# Redesigning a minibinder against a HicB family antitoxin

The starting design is an 84-residue helical minibinder that sits against a type II toxin-antitoxin system HicB family antitoxin from Companilactobacillus sp., mainly through its second and third helices. All structures and effects on binding here are computed, not measured.

Target: MSANLNVKREHNLLIYPIIISKFTDDGEYFVATSPNIPGMVTQGDTMADAAYWSIDAISTMIEDEDYPKPVDPSNWELNDNQIIVYVPVDMSKWIQNNSHLVNETITIPEYINALAIENGIDVSQIATQALIKELGLE

Starting binder: SRREEIVEALRDLLEAIIERNEDGHDKLRRVLQNYQEILAQKASGKEPSLQVLKFFAESLKEIATEDEEEILEEILEEIEEMMQ

A model of the two together, with the target as the first chain:
């Protein structure tokens, strides 16, 4: 059941243009925004940090929708303190690593469950990996 | 500090706005959640910059009630004073 989860079956590696703005009004720092992803904002102490954290911000904002198509930023008007940076966003991996956990009830043979417990097997982890493989999200 | 007071005020406003938009526009809700995560310092552990706080306050004015807009205008005035 996937009523509130819009997961792609194929590897979804996207690249989005962002604007990184340099400010010095409280020491030097960088702010990342994107006209491609309205409302996305984050900051970092370096350009690399701002770009790095923007990946998480983008991933969080788009995870439950059809992913926005990356646009051509060549007509974006930039201020002197701004540059365009392209960030890779791997939605398949992000979903695997960052989705909310849910509980599911499964029915398995009693002797298998007892053996799993005795051997310290994490049933949730195994079920997750099996579903990832079956869904083609590896 | 003045910045901590601004962050707390924005956090409170954001919670109220998110709560009344629980069944609302999915994209708006995600934008507000992003703001909430930054105010909670989840990404960097660092205090939000004045530029980011200004961005939040200006963005929230577009969807604020009349009472909330008045509070946001006071926050923006405080931020602008701190930037001078």
């Amino acid at each position: 059941m996937s009523a509130n989860l819009n997961v792609k079956r194929e590897h979804n590696l996207l690249i989005y243009p962002i604007i990184i703005s340099k400010f010095t009004d409280d020491g030097e720092y960088f702010v990342a925004t994107s006209p491609n992803i309205p409302g996305m904002v984050t900051q970092g102490d370096t350009m690399a940090d701002a770009a790095y954290w923007s990946i998480d911000a983008i991933s969080t904002m788009i995870e439950d929708e059809d992913y926005p198509k990356p646009v051509d930023p060549s007509n974006w008007e930039l201020n002197d303190n701004q540059i365009i940076v392209y960030v890779p966003v791997d939605m398949s991996k992000w979903i695997q690593n960052n989705s909310h956990l849910v509980n599911e009830t499964i029915t398995i043979p009693e002797y298998i469950n007892a053996l799993a417990i005795e051997n310290g097997i994490d049933v949730s982890q195994i079920a997750t990996q099996a579903l990832i493989k079956e869904l083609g999200l590896e | 500090s003045r910045r901590e007071e601004i962050v707390e005020a924005l956090r409170d406003l954001l919670e109220a706005i998110i709560e009344r938009n629980e069944d609302g526009h999915d994209k708006l809700r995600r934008v507000l959640q992003n703001y909430q995560e930054i105010l909670a310092q989840k990404a960097s552990g660092k205090e939000p910059s004045l530029q980011v706080l200004k961005f939040f306050a200006e963005s929230l004015k577009e969807i604020a009630t009349e009472d909330e807009e008045e509070i946001l205008e006071e926050i923006l005035e405080e931020i602008e004073e701190m930037m001078q």

Binder helix 2 lies along the target's Val41 and Met61, the following loop meets target Gln43 and Asp45, and helix 3 covers target strand residues including Phe23, Tyr29 and Val31.

## Trial 1

Q: Do Y35R, S49K and Q51N compromise predicted recognition of the target?

A: No, predicted recognition improves, and this becomes the running best. Binder Lys49 adds a hydrogen bond to the target's Asp26 backbone, and Asn51 adds bonds to target Asp25 and Tyr29. Arg35 trades packing on target Val41 for a bond to the Gly39 backbone. These polar links probably help, though their separate effects are unknown.

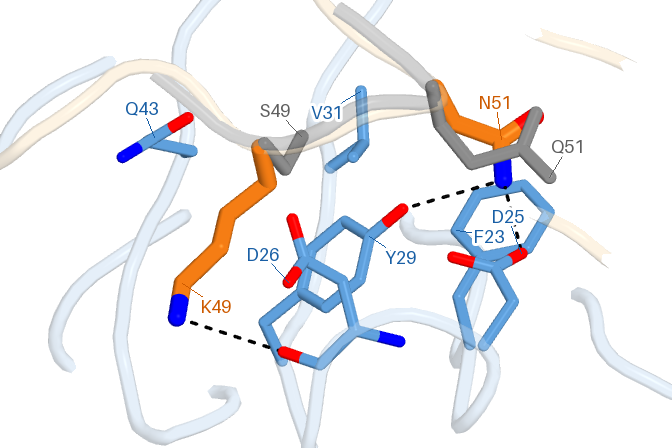
Q51N and S49K near Asp25, Asp26 and Tyr29, with old side chains gray, new ones orange and target residues blue. These views use one predicted model apiece and draw its polar contacts as dashes; the description keeps to bonds found in a majority of the models.

## Trial 2

Q: Assume K49I, L50G, N51Q and M83R are introduced. Is binding predicted to drop?

A: Yes, it is predicted to drop sharply, and no reliable pose emerges. The replaced residues all touched the target's Asp25–Asp26 loop. Isoleucine lacks lysine's charged tip and glycine can loosen a helix, so several causes are plausible.

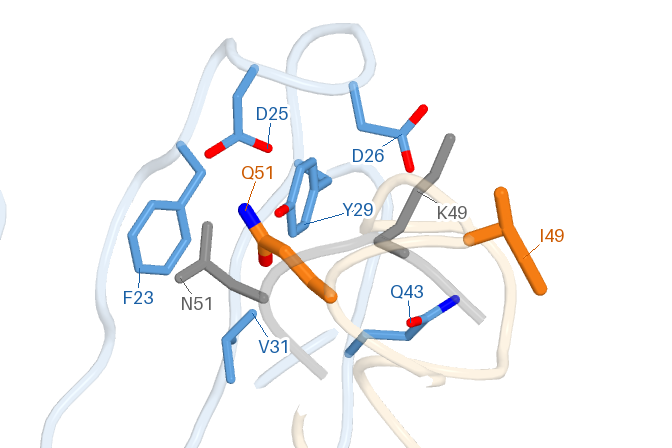
K49I and N51Q, laid onto the earlier pose, near target Asp25, Asp26 and Tyr29.

## Trial 3

Q: After I38E, is the binder expected to attach better?

A: No, it is expected to attach far less well, with no dependable placement. Binder Ile38 only grazed target Val41, so lost contact explains little. Burying a charge beside that nonpolar residue may be the cost.

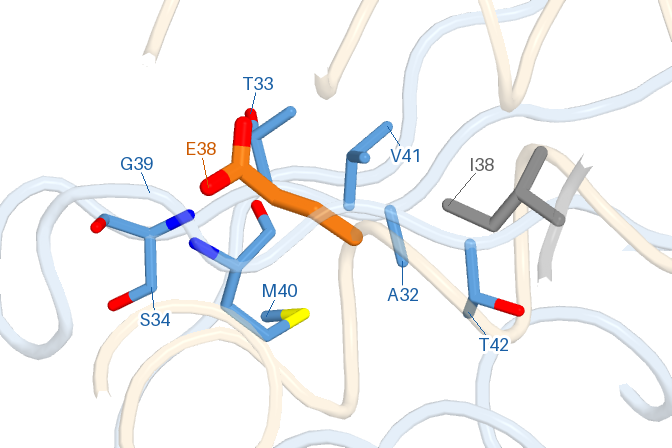
I38E, laid onto the earlier pose, near target Met40, Val41 and Thr42.

## Trial 4

Q: Does N34K compromise modelled recognition?

A: No, modelled recognition improves, giving a new running best. Binder Asn34 merely brushed target Val41. Lysine packs on target Thr60 and Met61 and forms salt bridges with Glu63 and Asp64, while binder Ile38 gains target Ala57 and Met61. Closer engagement of this target helix likely outweighs a few contacts lost elsewhere.

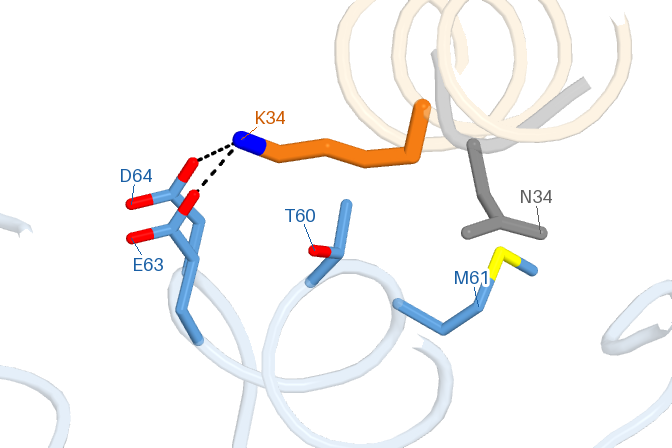
N34K beside target Thr60, Met61, Glu63 and Asp64, with the old binder laid onto the new pose.

## Trial 5

Q: Suppose K42L, G45R, F56I and M83I are made. Is binding predicted to drop?

A: No, it is predicted to rise, and all four are carried forward. Three previously idle binder positions now engage the target: Leu42 packs on Thr42 and Gln43, Arg45 hydrogen-bonds to Thr42 and rests on Trp53, and Ile56 meets Val41. Binder Ile83 sits more closely on target Asp25. The broader coverage probably helps.

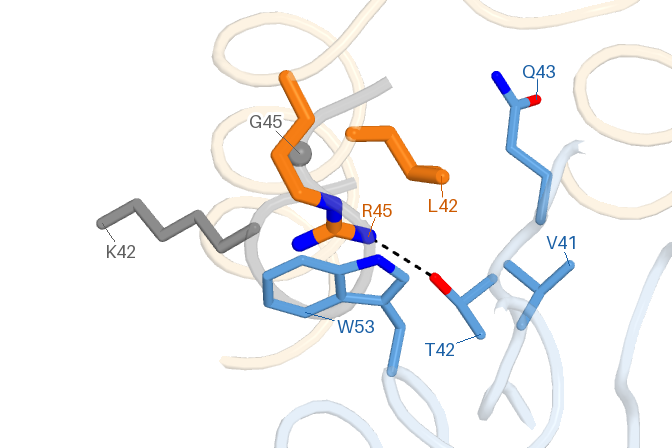
K42L and G45R near target Thr42, Gln43 and Trp53, with the old binder laid onto the new pose.

## Trial 6

Q: Could you say whether V31M, E47G, L50Q and V52E improve predicted attachment?

A: No, predicted attachment is much poorer. Binder Glu52 hydrogen-bonds to target Gln43 but puts a charge against target Val31 and Val41, where valine was a nonpolar match. Binder Leu42 and Lys49 also lose Gln43. Either effect could contribute, as could the other substitutions.

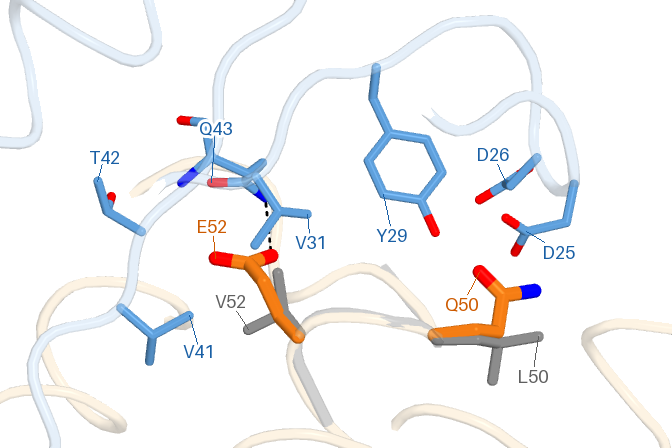
V52E and L50Q near target Tyr29, Val31, Val41 and Gln43.

## Trial 7

Q: Do L42M, E47S and K49L compromise predicted recognition?

A: Yes, predicted recognition suffers severely, leaving no trustworthy pose. All three binder positions touched target Gln43, and leucine cannot keep Lys49's salt bridge to target Asp26. That loss is a suspect, but it is not tested alone.

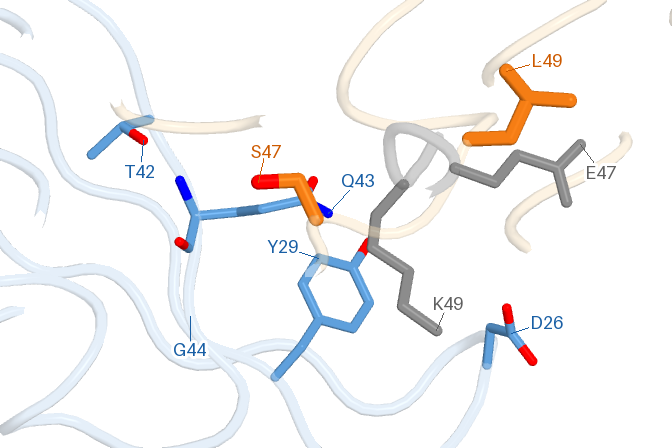
K49L and E47S, laid onto the earlier pose, near target Asp26, Tyr29 and Gln43.

## Trial 8

Q: Assume K34S is introduced. Is binding predicted to drop?

A: No, it is predicted to stay about level, and lysine remains. Serine gives up both salt bridges but hydrogen-bonds to the target's Thr60 backbone and still packs on Thr60 and Met61. Engaging this helix, which the earlier asparagine did not, may matter more than charge.

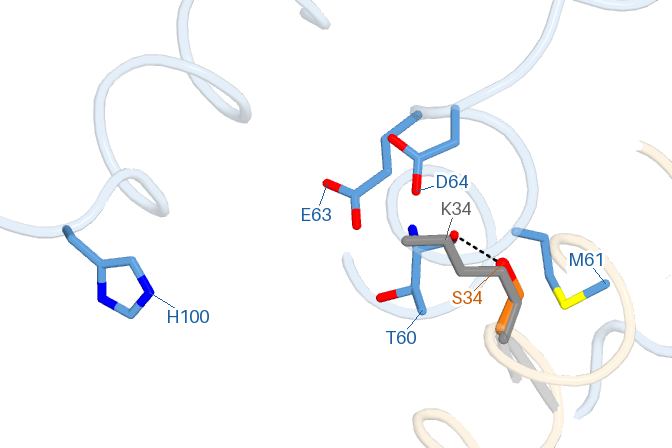
K34S beside target Thr60, Met61, Glu63 and Asp64.

## Trial 9

Q: After F55H, is the binder expected to attach better?

A: No, attachment is expected to be about as before, so phenylalanine stays. Histidine loses target Gly39 but still covers Thr33 and Val41, suggesting that a smaller, more polar ring can serve.

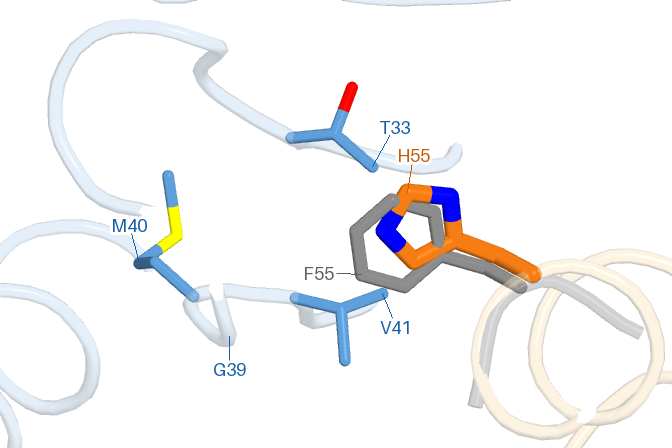
F55H over target Thr33, Gly39 and Val41.

## Trial 10

Q: Do K34M, K49R and N51Q compromise modelled recognition?

A: Yes, modelled recognition is badly compromised, and the binder shifts. Its Met34 loses target Glu63 and Asp64, Arg49 pairs with target Asp45 instead of Asp26, and Gln51 lacks asparagine's side-chain bonds to target Asp25 and Tyr29. Even conservative swaps may upset this network, though none is isolated here.

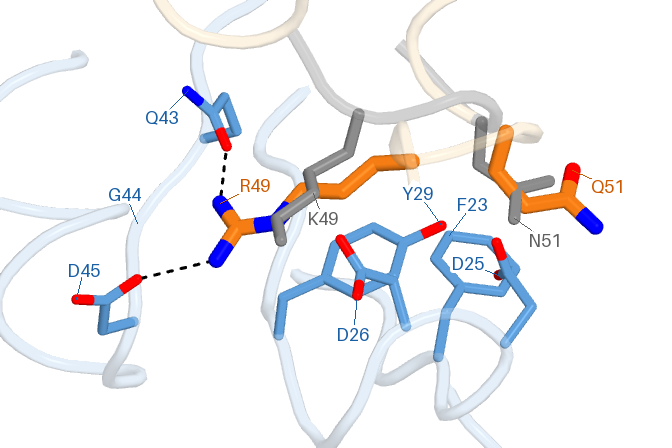
K49R and N51Q near target Asp25, Asp26, Tyr29 and Asp45.

## Trial 11

Q: Suppose K46R is made. Is binding predicted to drop?

A: No, predicted binding holds roughly steady, and the running best is unchanged. Arginine keeps lysine's salt bridge to target Asp45, so either positive side chain appears adequate.

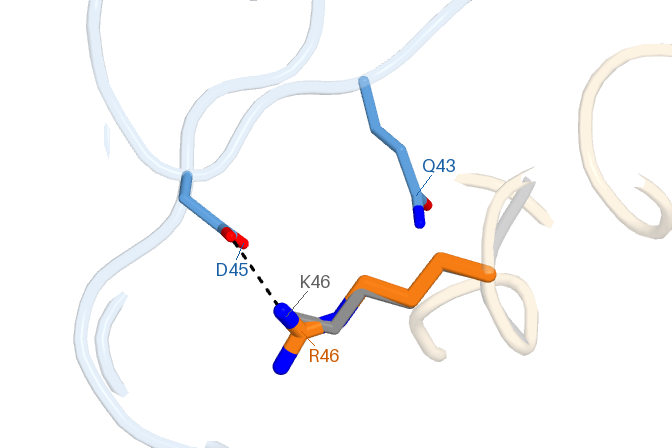
K46R near target Gln43 and Asp45.

## Trial 12

Q: Could you say whether E37P, K49L, V52I and I83L improve predicted attachment?

A: No, predicted attachment is far weaker, and the binder's position is uncertain. Proline may distort binder helix 2, Leu49 cannot pair with target Asp26, and Ile52 may crowd target Val31 and Val41. These possibilities cannot be separated.

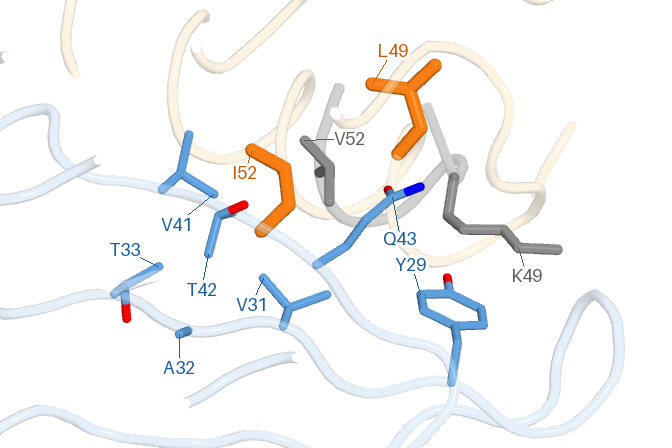
V52I and K49L, laid onto the earlier pose, near target Tyr29, Val31, Val41 and Gln43.

## Trial 13

Q: Do E37A, R45G, K46I and L50F compromise predicted recognition?

A: Yes, predicted recognition falls steeply. Binder Ala37 escapes the like charge of target Glu63 but loses Thr60. Gly45 abandons target Thr42 and Trp53, Ile46 loses the salt bridge to target Asp45, and Phe50 hardly reaches the target. The losses probably outweigh any relief from repulsion.

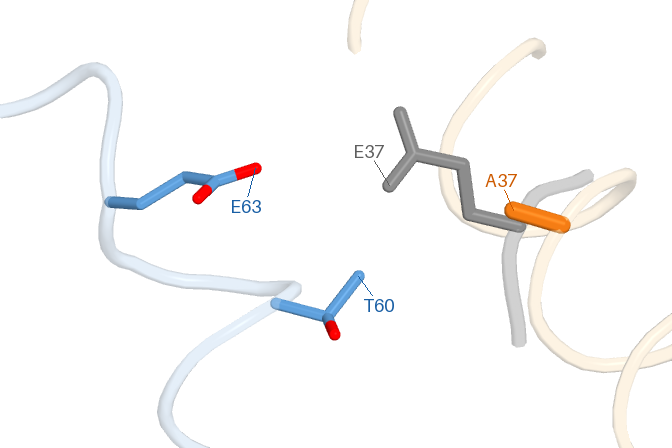
E37A near target Thr60 and Glu63.

## Trial 14

Q: Assume R35V, L42Y, K49N and F55L are introduced. Is binding predicted to drop?

A: Yes, a large drop is predicted, with a different pose. Binder Asn49 bonds to target Asp25 instead of Asp26, and Leu55 leaves target Thr33 and Val41 for Phe23 and Val31. New contacts, Val35 on target Val41 and Tyr42 with target Gln43, apparently do not compensate.

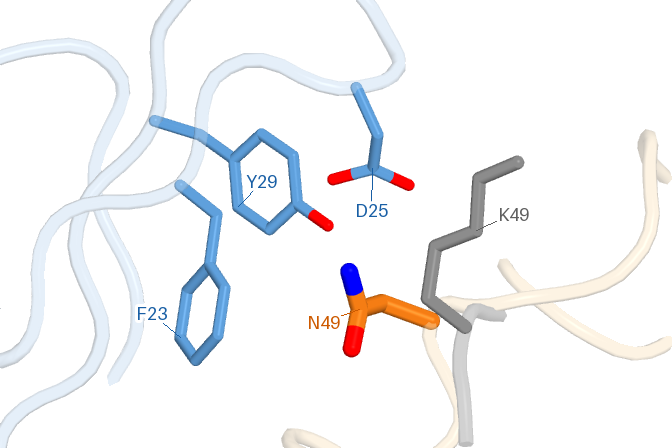
K49N near target Phe23, Asp25 and Tyr29, with the old binder laid onto the new pose.

## Trial 15

Q: After R35K, E47D and F55I, is the binder expected to attach better?

A: No, it is expected to attach much less well, and it shifts. Binder Asp47 loses the backbone bond to target Gln43 and approaches the like-charged target Asp26. Lys35 meets target Val41, while Ile55, like leucine, moves to target Phe23 and Val31. A ring at 55 may help hold the pose, though neither nonaromatic replacement is tested alone.

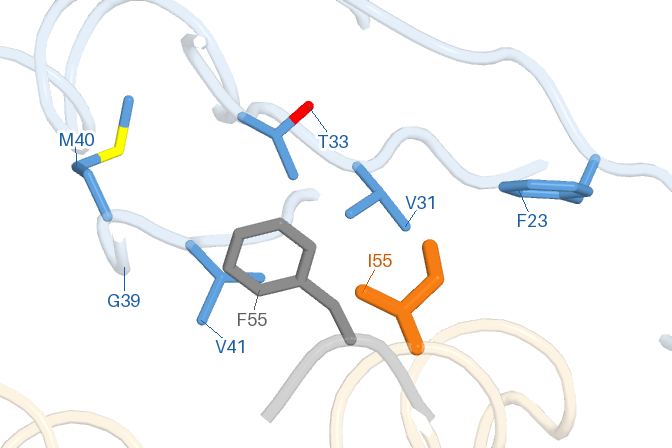
F55I among target Phe23, Val31, Thr33 and Val41.

## Trial 16

Q: Do K34G, Q41W, E47L and F55Y compromise modelled recognition?

A: Yes, modelled recognition is greatly reduced. Binder Tyr55 keeps target Thr33 and Val41, so the trouble may lie elsewhere. Gly34 loses most of its contacts, Trp41 trades a hydrogen bond with target Thr60 for packing on Trp53, and Leu47 loses the bond to target Gln43.

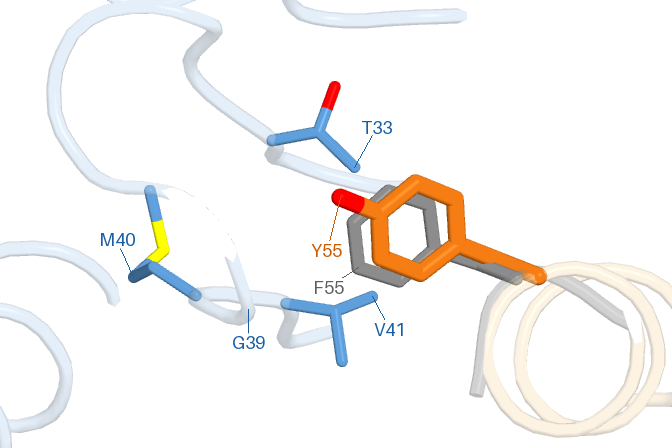
F55Y over target Thr33, Gly39 and Val41.

## Trial 17

Q: Suppose I63F is made. Is binding predicted to drop?

A: No, it is predicted to stay about level, and the substitution is not kept. Neither side chain at binder position 63 makes lasting contact with the target, which likely explains the indifference.

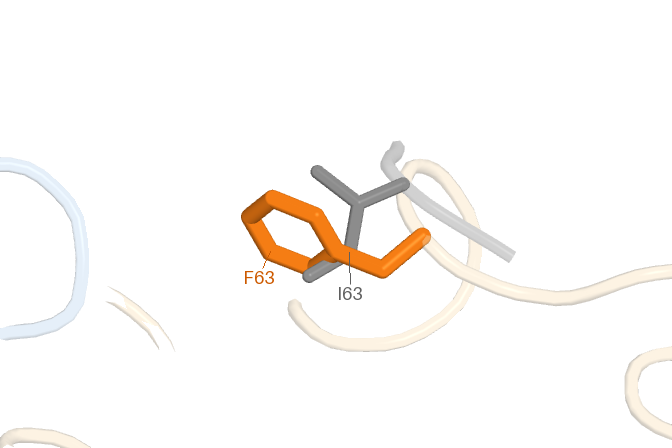
I63F, with no target residue close enough to draw.

## Trial 18

Q: Could you say whether R45Q improves predicted attachment?

A: No, predicted attachment is weaker, so arginine stays. Glutamine still packs on target Trp53 but loses the hydrogen bond to Thr42, and binder Ile38 slips off target Val41. Arginine's long, hydrogen-bonding side chain seems useful for spanning Thr42 and Trp53.

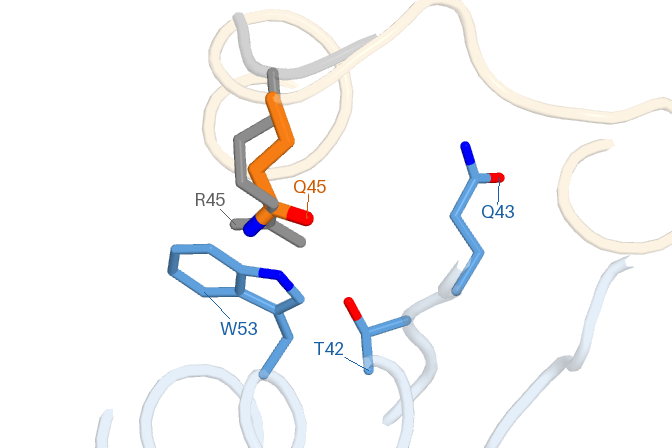
R45Q near target Thr42, Gln43 and Trp53.

## What this target wants from a binder

The best design overall comes from trial 5 and combines N34K, Y35R, K42L, G45R, S49K, Q51N, F56I and M83I. Its interface is confidently modelled, and its predicted binding is far better than the starting design's.

Final binder: SRREEIVEALRDLLEAIIERNEDGHDKLRRVLQKRQEILAQLASRKEPKLNVLKFIAESLKEIATEDEEEILEEILEEIEEMIQ

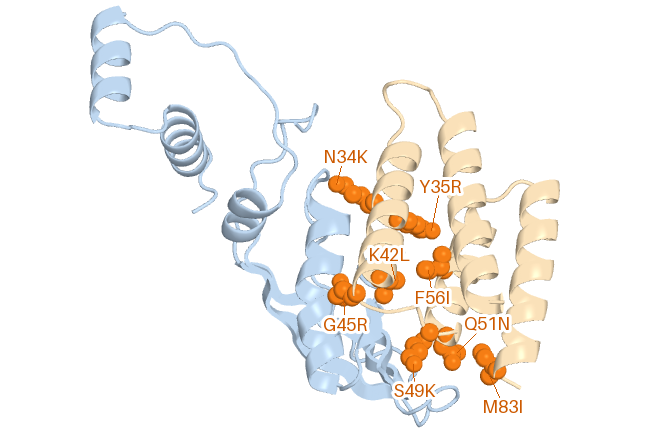
The final complex, with the target pale blue, the binder pale orange and side chains that differ from the start as orange spheres.

The predictions favor a nonpolar center: binder Ile38, Val52 and Ile56 around target Val41, Leu42 on target Thr42 and Gln43, and phenylalanine or histidine at 55 over target Thr33. Around it, they favor lysine or serine at binder 34 against target Thr60 and Met61, Arg45 spanning target Thr42 and Trp53, and lysine or arginine at 46 facing target Asp45. Binder Lys49 and Asn51 suit the target's Asp25, Asp26 and Tyr29, with Glu47 bonding through its backbone to target Gln43, although these are only tested in combinations.

The clearest things to avoid, by these predictions, are glutamate at binder 38 and, less severely, glutamine in place of Arg45. Combinations that replace Lys49, Glu47 or Val52, or remove the ring at 55, are also strongly disfavored.